Q: The target is UPF0637 protein SAMN05421668_105155 from Halolactibacillus, possibly a single domain of it.

Target sequence: MTSTTFTQEDFEIFTIDGLTPRMAALKNTLQPKLRTIGDRIKNQLQEHLDTPLYLHVAKHQRRTVNPPIDSWFALSTNKRGYKKHPHFEVGLFNDRLFIYFALMHNVPDKAKLAQHLIDYQSVFDALDSSYVYALDHYDKEAYSLDTLNNQALAYFRKTKKADFLIGKQLTKQETIRMTSSDFDRFVLDTFTALLPLYFETTLAQMK

Starting nanobody, numbered sequentially along the chain: DVQLQASGGGSVQAGGSLRLSCVASQNPSSFYLMGWYRQVPGSQRERVALILDGRLIYAGSVEGRFTISRDNAKNSIYLQMNNLKPEDSAVYYCRAFTKRLYWGQGTQVTVSS

The two are predicted to dock like this:
Amino acid sequence: MTSTTFTQEDFEIFTIDGLTPRMAALKNTLQPKLRTIGDRIKNQLQEHLDTPLYLHVAKHQRRTVNPPIDSWFALSTNKRGYKKHPHFEVGLFNDRLFIYFALMHNVPDKAKLAQHLIDYQSVFDALDSSYVYALDHYDKEAYSLDTLNNQALAYFRKTKKADFLIGKQLTKQETIRMTSSDFDRFVLDTFTALLPLYFETTLAQMK
Amino acid sequence: DVQLQASGGGSVQAGGSLRLSCVASQNPSSFYLMGWYRQVPGSQRERVALILDGRLIYAGSVEGRFTISRDNAKNSIYLQMNNLKPEDSAVYYCRAFTKRLYWGQGTQVTVSS
Repeated sequence: MTSTTFTQEDFEIFTIDGLTPRMAALKNTLQPKLRTIGDRIKNQLQEHLDTPLYLHVAKHQRRTVNPPIDSWFALSTNKRGYKKHPHFEVGLFNDRLFIYFALMHNVPDKAKLAQHLIDYQSVFDALDSSYVYALDHYDKEAYSLDTLNNQALAYFRKTKKADFLIGKQLTKQETIRMTSSDFDRFVLDTFTALLPLYFETTLAQMK
Repeated sequence: DVQLQASGGGSVQAGGSLRLSCVASQNPSSFYLMGWYRQVPGSQRERVALILDGRLIYAGSVEGRFTISRDNAKNSIYLQMNNLKPEDSAVYYCRAFTKRLYWGQGTQVTVSS
């Protein structure tokens, strides 16, 4: 018996037409799966941290017109919410899975956090060319970390709605080929490599 | 895997000094993060002093009184604590990050008034 994994059908939910049918599929199949997988990843990441982690699964409850194009779970040290806090997330679009450390546009003191990353770019030095970043959480396209520069970080600092997301993406096919143990190891290795960003941003928030 | 062994805790009167030591199983020059946290029962661990990618970072409550340093030849990280106050009483833990996070065992510091 294999542990719960993401399947082709999970990605195909984002091709269902209409808000109501897509939300029904999300609620009935993907959200329970995000909770199961997310809890498994949380417990393993928790072993490397001395701070409680809380699992959050995207609910999309404020959608009234456009169906969601993605869904995810987030791991945060904040029990009540994650979007205003630096956090880790794993999620799906219709054709890919993302594994990110995330600074959303609405984190407190975003400009200060962005400036800190501009000042201490050594946090990126250990991340190899397989890492990507994105500046908009609604955009499934991400850029090679090799293209990250002060212009991109300044855009994050200056632009009110800009996010900063960094980590890895897997294609749908890469994801569905993985065993649960290989998937968990891949996610945990990715999150562990991103921990310097977590250290730096939490430090910057305290100053 | 990295092993960390903390020592140097004890009891001291206010105004006194203590030096904490943390011996690592490998050369700490390779650590992205190393340093000291402390915990009072019922509270979260708080950052005391770190060497973070070569930068020295102190909590405001200890700045000017505590000094973090390292001796790479001895695989050691030190916390010199001067002018100790009762509010410095806690269990002190050393911490390191290379590719994973590691913690040492705690060492108790007790400062009496």

A: Every structure and effect here is computed, not measured, with each outcome coming from a comparison of predicted interfaces.

Q: The binder's L101, in CDR3, rests against the target's H48, L195 and F199. What does L101F do?

A: Predicted binding is reduced, and the candidate has no reliable placement on the target. Phenylalanine keeps the position hydrophobic, but its broad, rigid ring may fit poorly among these side chains. The starting design remains the incumbent.

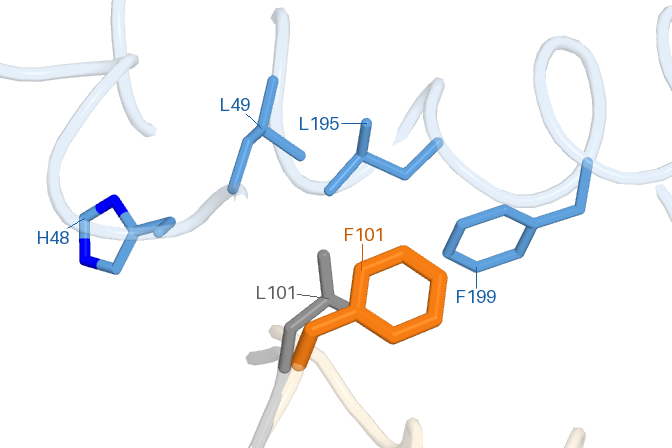
L101F laid onto the earlier pose near target H48, L195 and F199, with the old side chain gray, the new one orange and target residues blue. Dashes in these pictures mark polar contacts in a single prediction; the text counts only contacts that most of the models share.

Q: In CDR2, the binder's L52 lies against target E200, and its D53 hydrogen-bonds to target S122. What about L52K+D53L?

A: This is expected to be a much weaker binder, and both swaps are dropped. No convincing complex emerges. Lysine might seem a good partner for E200, but it puts a charge where leucine provides packing, while leucine at 53 has no side-chain group for the hydrogen bond. Either could be responsible.

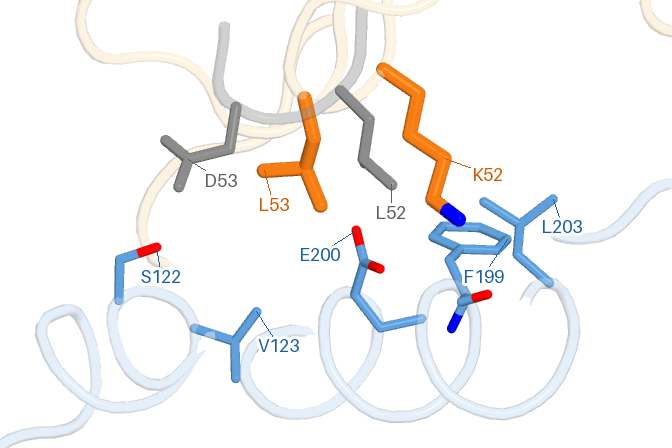
L52K+D53L, with target S122, F199, E200 and L203.

Q: The binder's Y32, in CDR1, touches target P196 and hydrogen-bonds to E200. Its F97, in CDR3, covers target L195, P196 and F199. How does Y32P+F97V fare?

A: Predicted binding is sharply reduced, so the incumbent stays. The binding geometry becomes uncertain. Removing both rings probably leaves the hydrophobic face of this target helix poorly covered, and proline may also distort CDR1, though the effects cannot be separated.

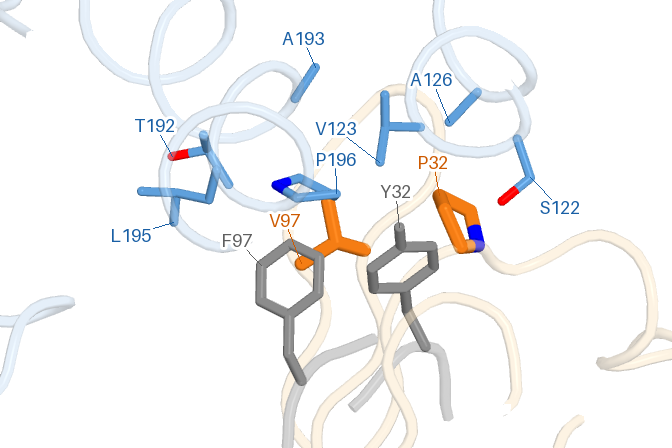
Y32P+F97V, with target S122, V123, L195 and P196.

Q: And F97Y, changing only the ring that covers target L195, P196 and F199?

A: Predicted binding is improved, and this candidate becomes the incumbent. Tyrosine keeps that packing, adds contact with target T192, and hydrogen-bonds to the backbone of T192 and A193. The binder's R100 also gains a salt bridge to target D189. The likely advantage is a hydroxyl that reaches polar backbone atoms while the ring stays on the hydrophobic patch.

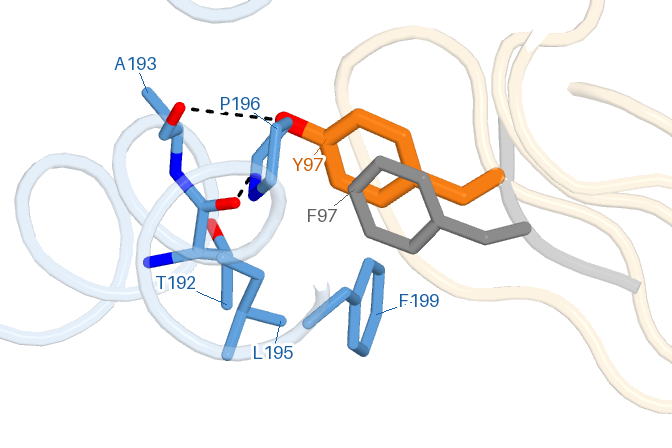
F97Y, with target T192, A193, L195, P196 and F199.

Q: The binder's L52 now touches both F199 and E200 on the target. What happens with L52G?

A: The candidate is expected to be a far weaker binder, and leucine is kept. There is no dependable pose to inspect. Glycine has no side chain to fill the space against the helix, and it may loosen CDR2 as well, suggesting that leucine's bulk matters here.

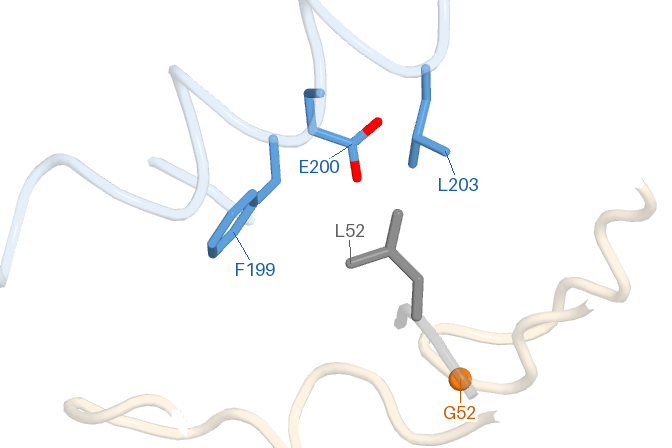
L52G, with target F199, E200 and L203.

Q: The binder's R55, in CDR2, leans on target Y120 and forms a salt bridge with E200. Its R95, in CDR3, hydrogen-bonds to the backbone of target H48. What comes of R55S+R95H?

A: Predicted binding is greatly reduced, and neither swap is retained. The nanobody no longer docks convincingly. Serine cannot supply arginine's charge or reach, and histidine is shorter and mostly neutral. Polar anchors on separate parts of the target may be lost, with the share of each unknown.

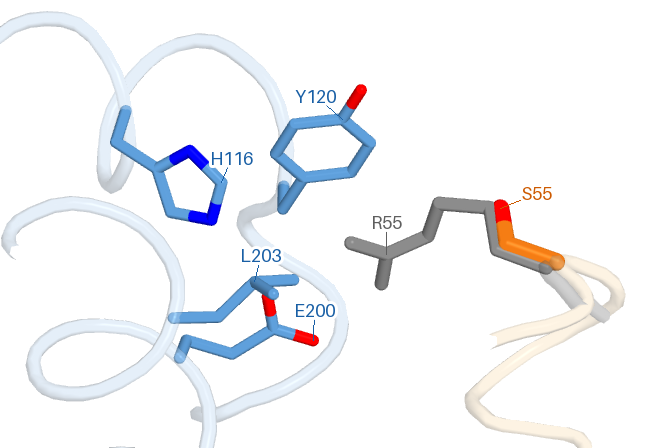
R55S laid onto the earlier pose, with target H116, Y120, E200 and L203.

Q: The binder's D53 hydrogen-bonds to target S122, but also sits near the like charge of E200. What does D53L do alone?

A: It gives a large reduction in predicted binding, leaving the incumbent in place. The complex is too uncertain to read contacts from. Any relief from charge repulsion is apparently outweighed by losing a polar partner for S122 or by accommodating a greasy side chain. This swap could be enough to explain the L52K+D53L result.

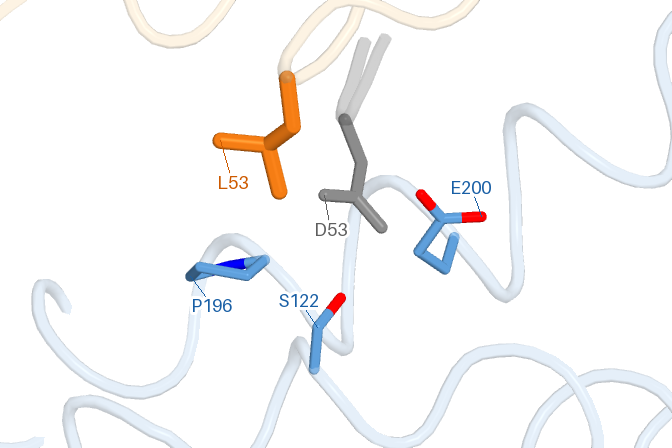
D53L, with target S122, P196 and E200.

Q: The binder's I57, in CDR2, contacts target L203, while its L101 contacts H48, L195 and F199. How does I57V+L101M compare?

A: It is expected to be a stronger binder and takes over as the incumbent. V57 only grazes L203, and M101 keeps H48 and F199 but leaves L195. The binder's L52 gains contact with target A204, while the R100 salt bridge to target D189 disappears. These contacts do not readily explain the gain. Flexible methionine may let the interface settle better, but neither swap can be credited individually.

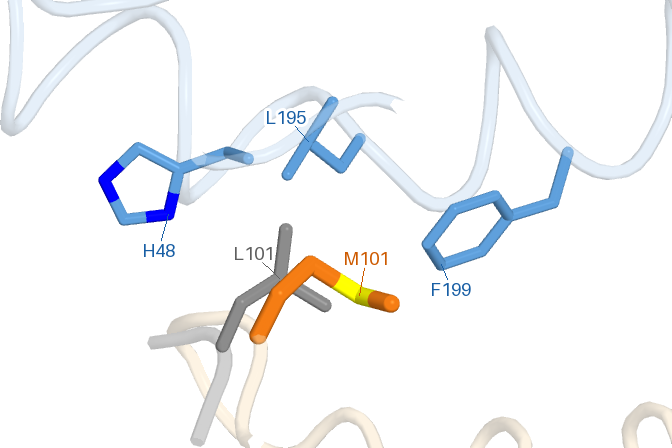
L101M, with target H48, L195 and F199.

Q: The binder's Y32 now touches target S122, V123, P196, F199 and E200, hydrogen-bonding to the last. Its L52 meets E200 and A204. What about Y32R+L52I?

A: Predicted binding is much reduced, and the pair is discarded. The nanobody shifts, with R32 touching only target P196 and F199, and I52 lying against L203. The binder's D53 loses its bond to S122, and its Y97 loses both the T192 bond and contact with P196. The changed shapes seem to pull neighbouring anchors out of register, and arginine finds no salt bridge with E200 to compensate.

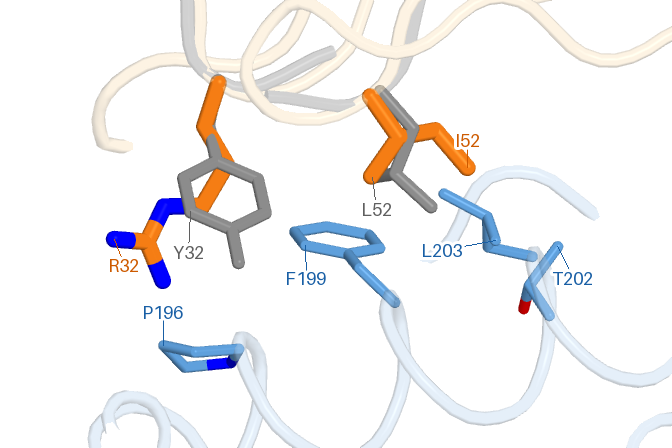
Y32R+L52I, with the old binder laid onto the new pose beside target P196, F199, T202 and L203.

Q: What if that same tyrosine, between the target's S122 and V123 on one side and P196, F199 and E200 on the other, takes the swap Y32W?

A: A far weaker binder is expected, so tyrosine stays. No trustworthy pose is found. Being aromatic is apparently not enough: tryptophan is bulkier and lacks the hydroxyl that probably serves as the partner for E200.

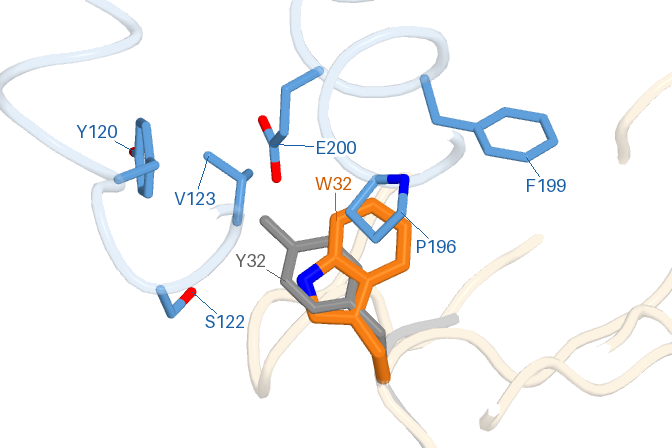
Y32W, with target S122, V123, P196, F199 and E200.

Q: Neither the binder's M34, in CDR1, nor its T98, in CDR3, makes lasting contact with the target. What does M34I+T98N do?

A: Predicted binding is improved, making this the incumbent. The new residues also lack steady target contacts, but the framework engages further: binder R45 rests against target D50, and binder R47 hydrogen-bonds to the backbone of target M206. An indirect effect on loop shape or orientation is plausible, although the contacts reveal neither the mechanism nor which swap matters.

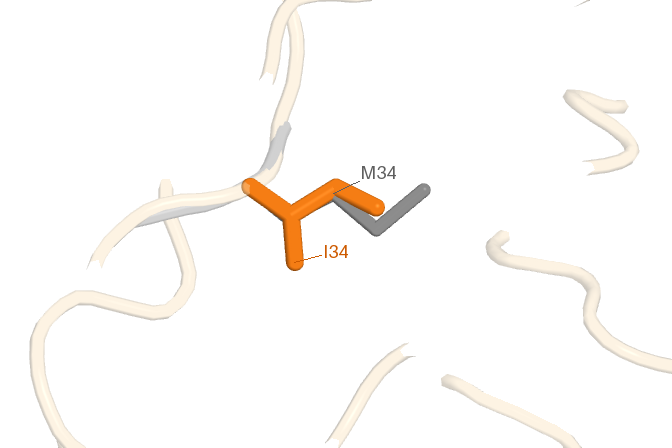
M34I, with no target residue close enough to be drawn.

Q: In this incumbent, Y32 touches target V123 and P196 and bonds to E200, while M101 touches target H48 and F199. How does Y32V+M101S fare?

A: Predicted binding is heavily reduced, and the incumbent holds. The candidate lacks a well-defined docking position. Valine gives up the ring and hydroxyl, and serine is small and polar where a hydrophobic chain has been sitting. Both could leave gaps, so this says little about either alone.

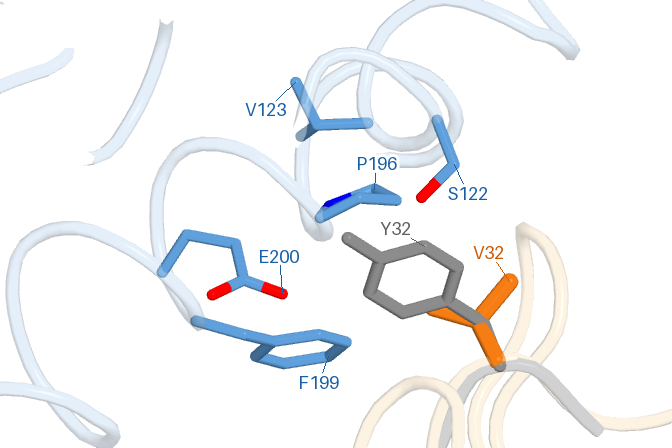
Y32V laid onto the earlier pose, with target V123, P196, F199 and E200.

Q: The binder's Y97 bonds to the backbone of target T192 and covers L195, P196 and F199. What is the effect of Y97H?

A: The candidate is expected to be a much weaker binder and is set aside. Histidine keeps the T192 bond and the P196 contact but loses L195 and F199. Elsewhere, binder R47 trades target M206 for a salt bridge with D50, binder R45 leaves D50, and binder K99 meets target A126. Since the backbone bond survives, hydrophobic coverage looks like the main job of position 97, and the smaller, more polar ring probably provides too little.

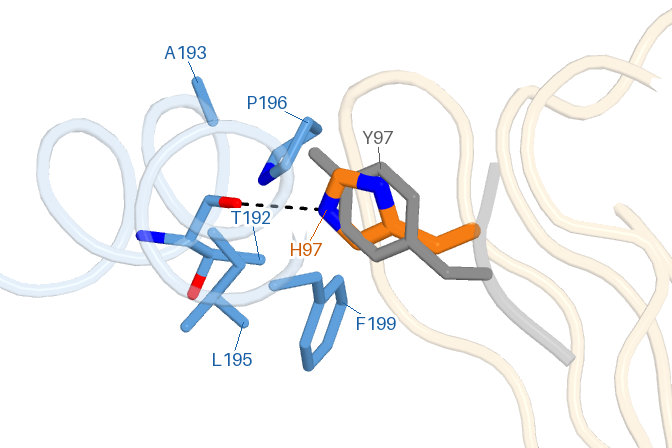
Y97H, with target T192, L195, P196 and F199.

Q: The binder's Y32 meets target V123, P196 and E200, and its L52 meets F199, E200 and A204. What about Y32D+L52N?

A: The reduction in predicted binding is large, and both swaps are rejected. No pose is dependable. Aspartate would bring a negative charge near E200, and asparagine would replace hydrophobic packing with a polar amide. Either change could be costly.

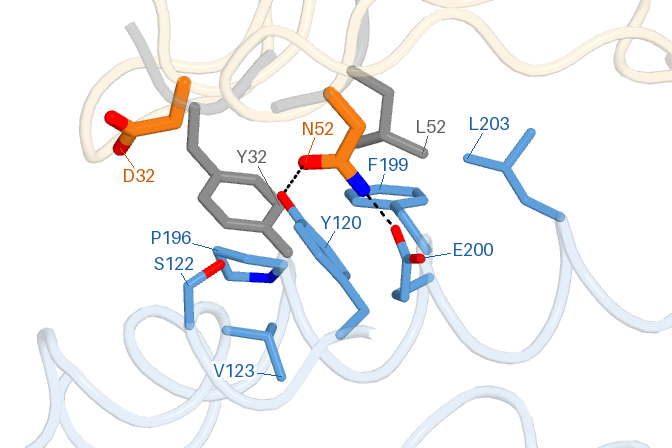
Y32D+L52N, with target V123, P196, F199 and E200.

Q: The binder's D53 bonds to target S122 close to E200, and its Y97 bonds to the T192 backbone while covering L195, P196 and F199. What does D53N+Y97F do?

A: Predicted binding is essentially unchanged, so the incumbent is kept. N53 preserves the S122 bond without the like charge. F97 touches T192, L195, P196 and F199 but makes no backbone bond, and binder R45 loses contact with target D50. Given the earlier gain from F97Y, removing the repulsion may offset losing the hydroxyl, but D53N is not tested alone.

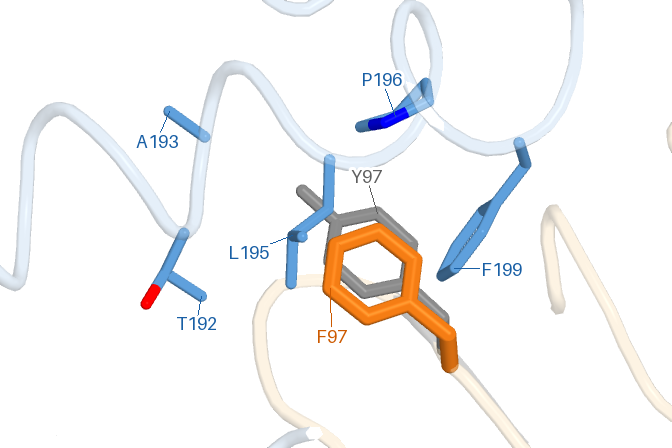
Y97F, with target T192, L195, P196 and F199.

Q: Which design is best overall?

A: The one carrying M34I+I57V+F97Y+T98N+L101M. It is expected to be a much stronger binder than the start, though its predicted interface is only moderately certain.

Final sequence: DVQLQASGGGSVQAGGSLRLSCVASQNPSSFYLIGWYRQVPGSQRERVALILDGRLVYAGSVEGRFTISRDNAKNSIYLQMNNLKPEDSAVYYCRAYNKRMYWGQGTQVTVSS

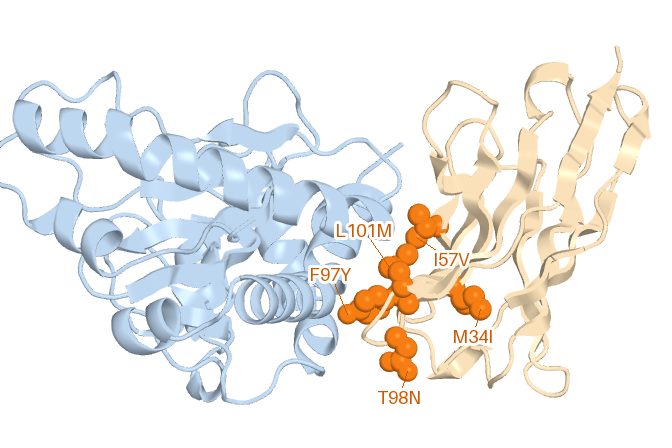
The whole final complex, with the target pale blue, the binder pale orange and side chains that differ from the start as orange spheres.

Q: What does this target want from a binder?

A: The predictions favor hydrophobic coverage of the target helix bearing L195, P196 and F199, with polar anchors around it. On the binder, that means tyrosine at 32 to pack and bond to E200, leucine at 52, and a largely nonpolar ring at 97, preferably tyrosine to reach the T192 backbone. Methionine or leucine suits 101, beside target H48 and F199, and the unvaried L33 also touches F199.

Position 53 appears to need a small hydrogen-bonding partner for target S122, either aspartate or possibly asparagine. Binder R55 and R95, which pair with target E200 and D50 in the final complex, look worth keeping, though they are only changed together. The framework adds contacts around target D50, P52 and M206.

The predictions argue against tryptophan at 32, glycine at 52, leucine at 53, histidine at 97 and phenylalanine at 101, and against combinations that strip packing from the helix.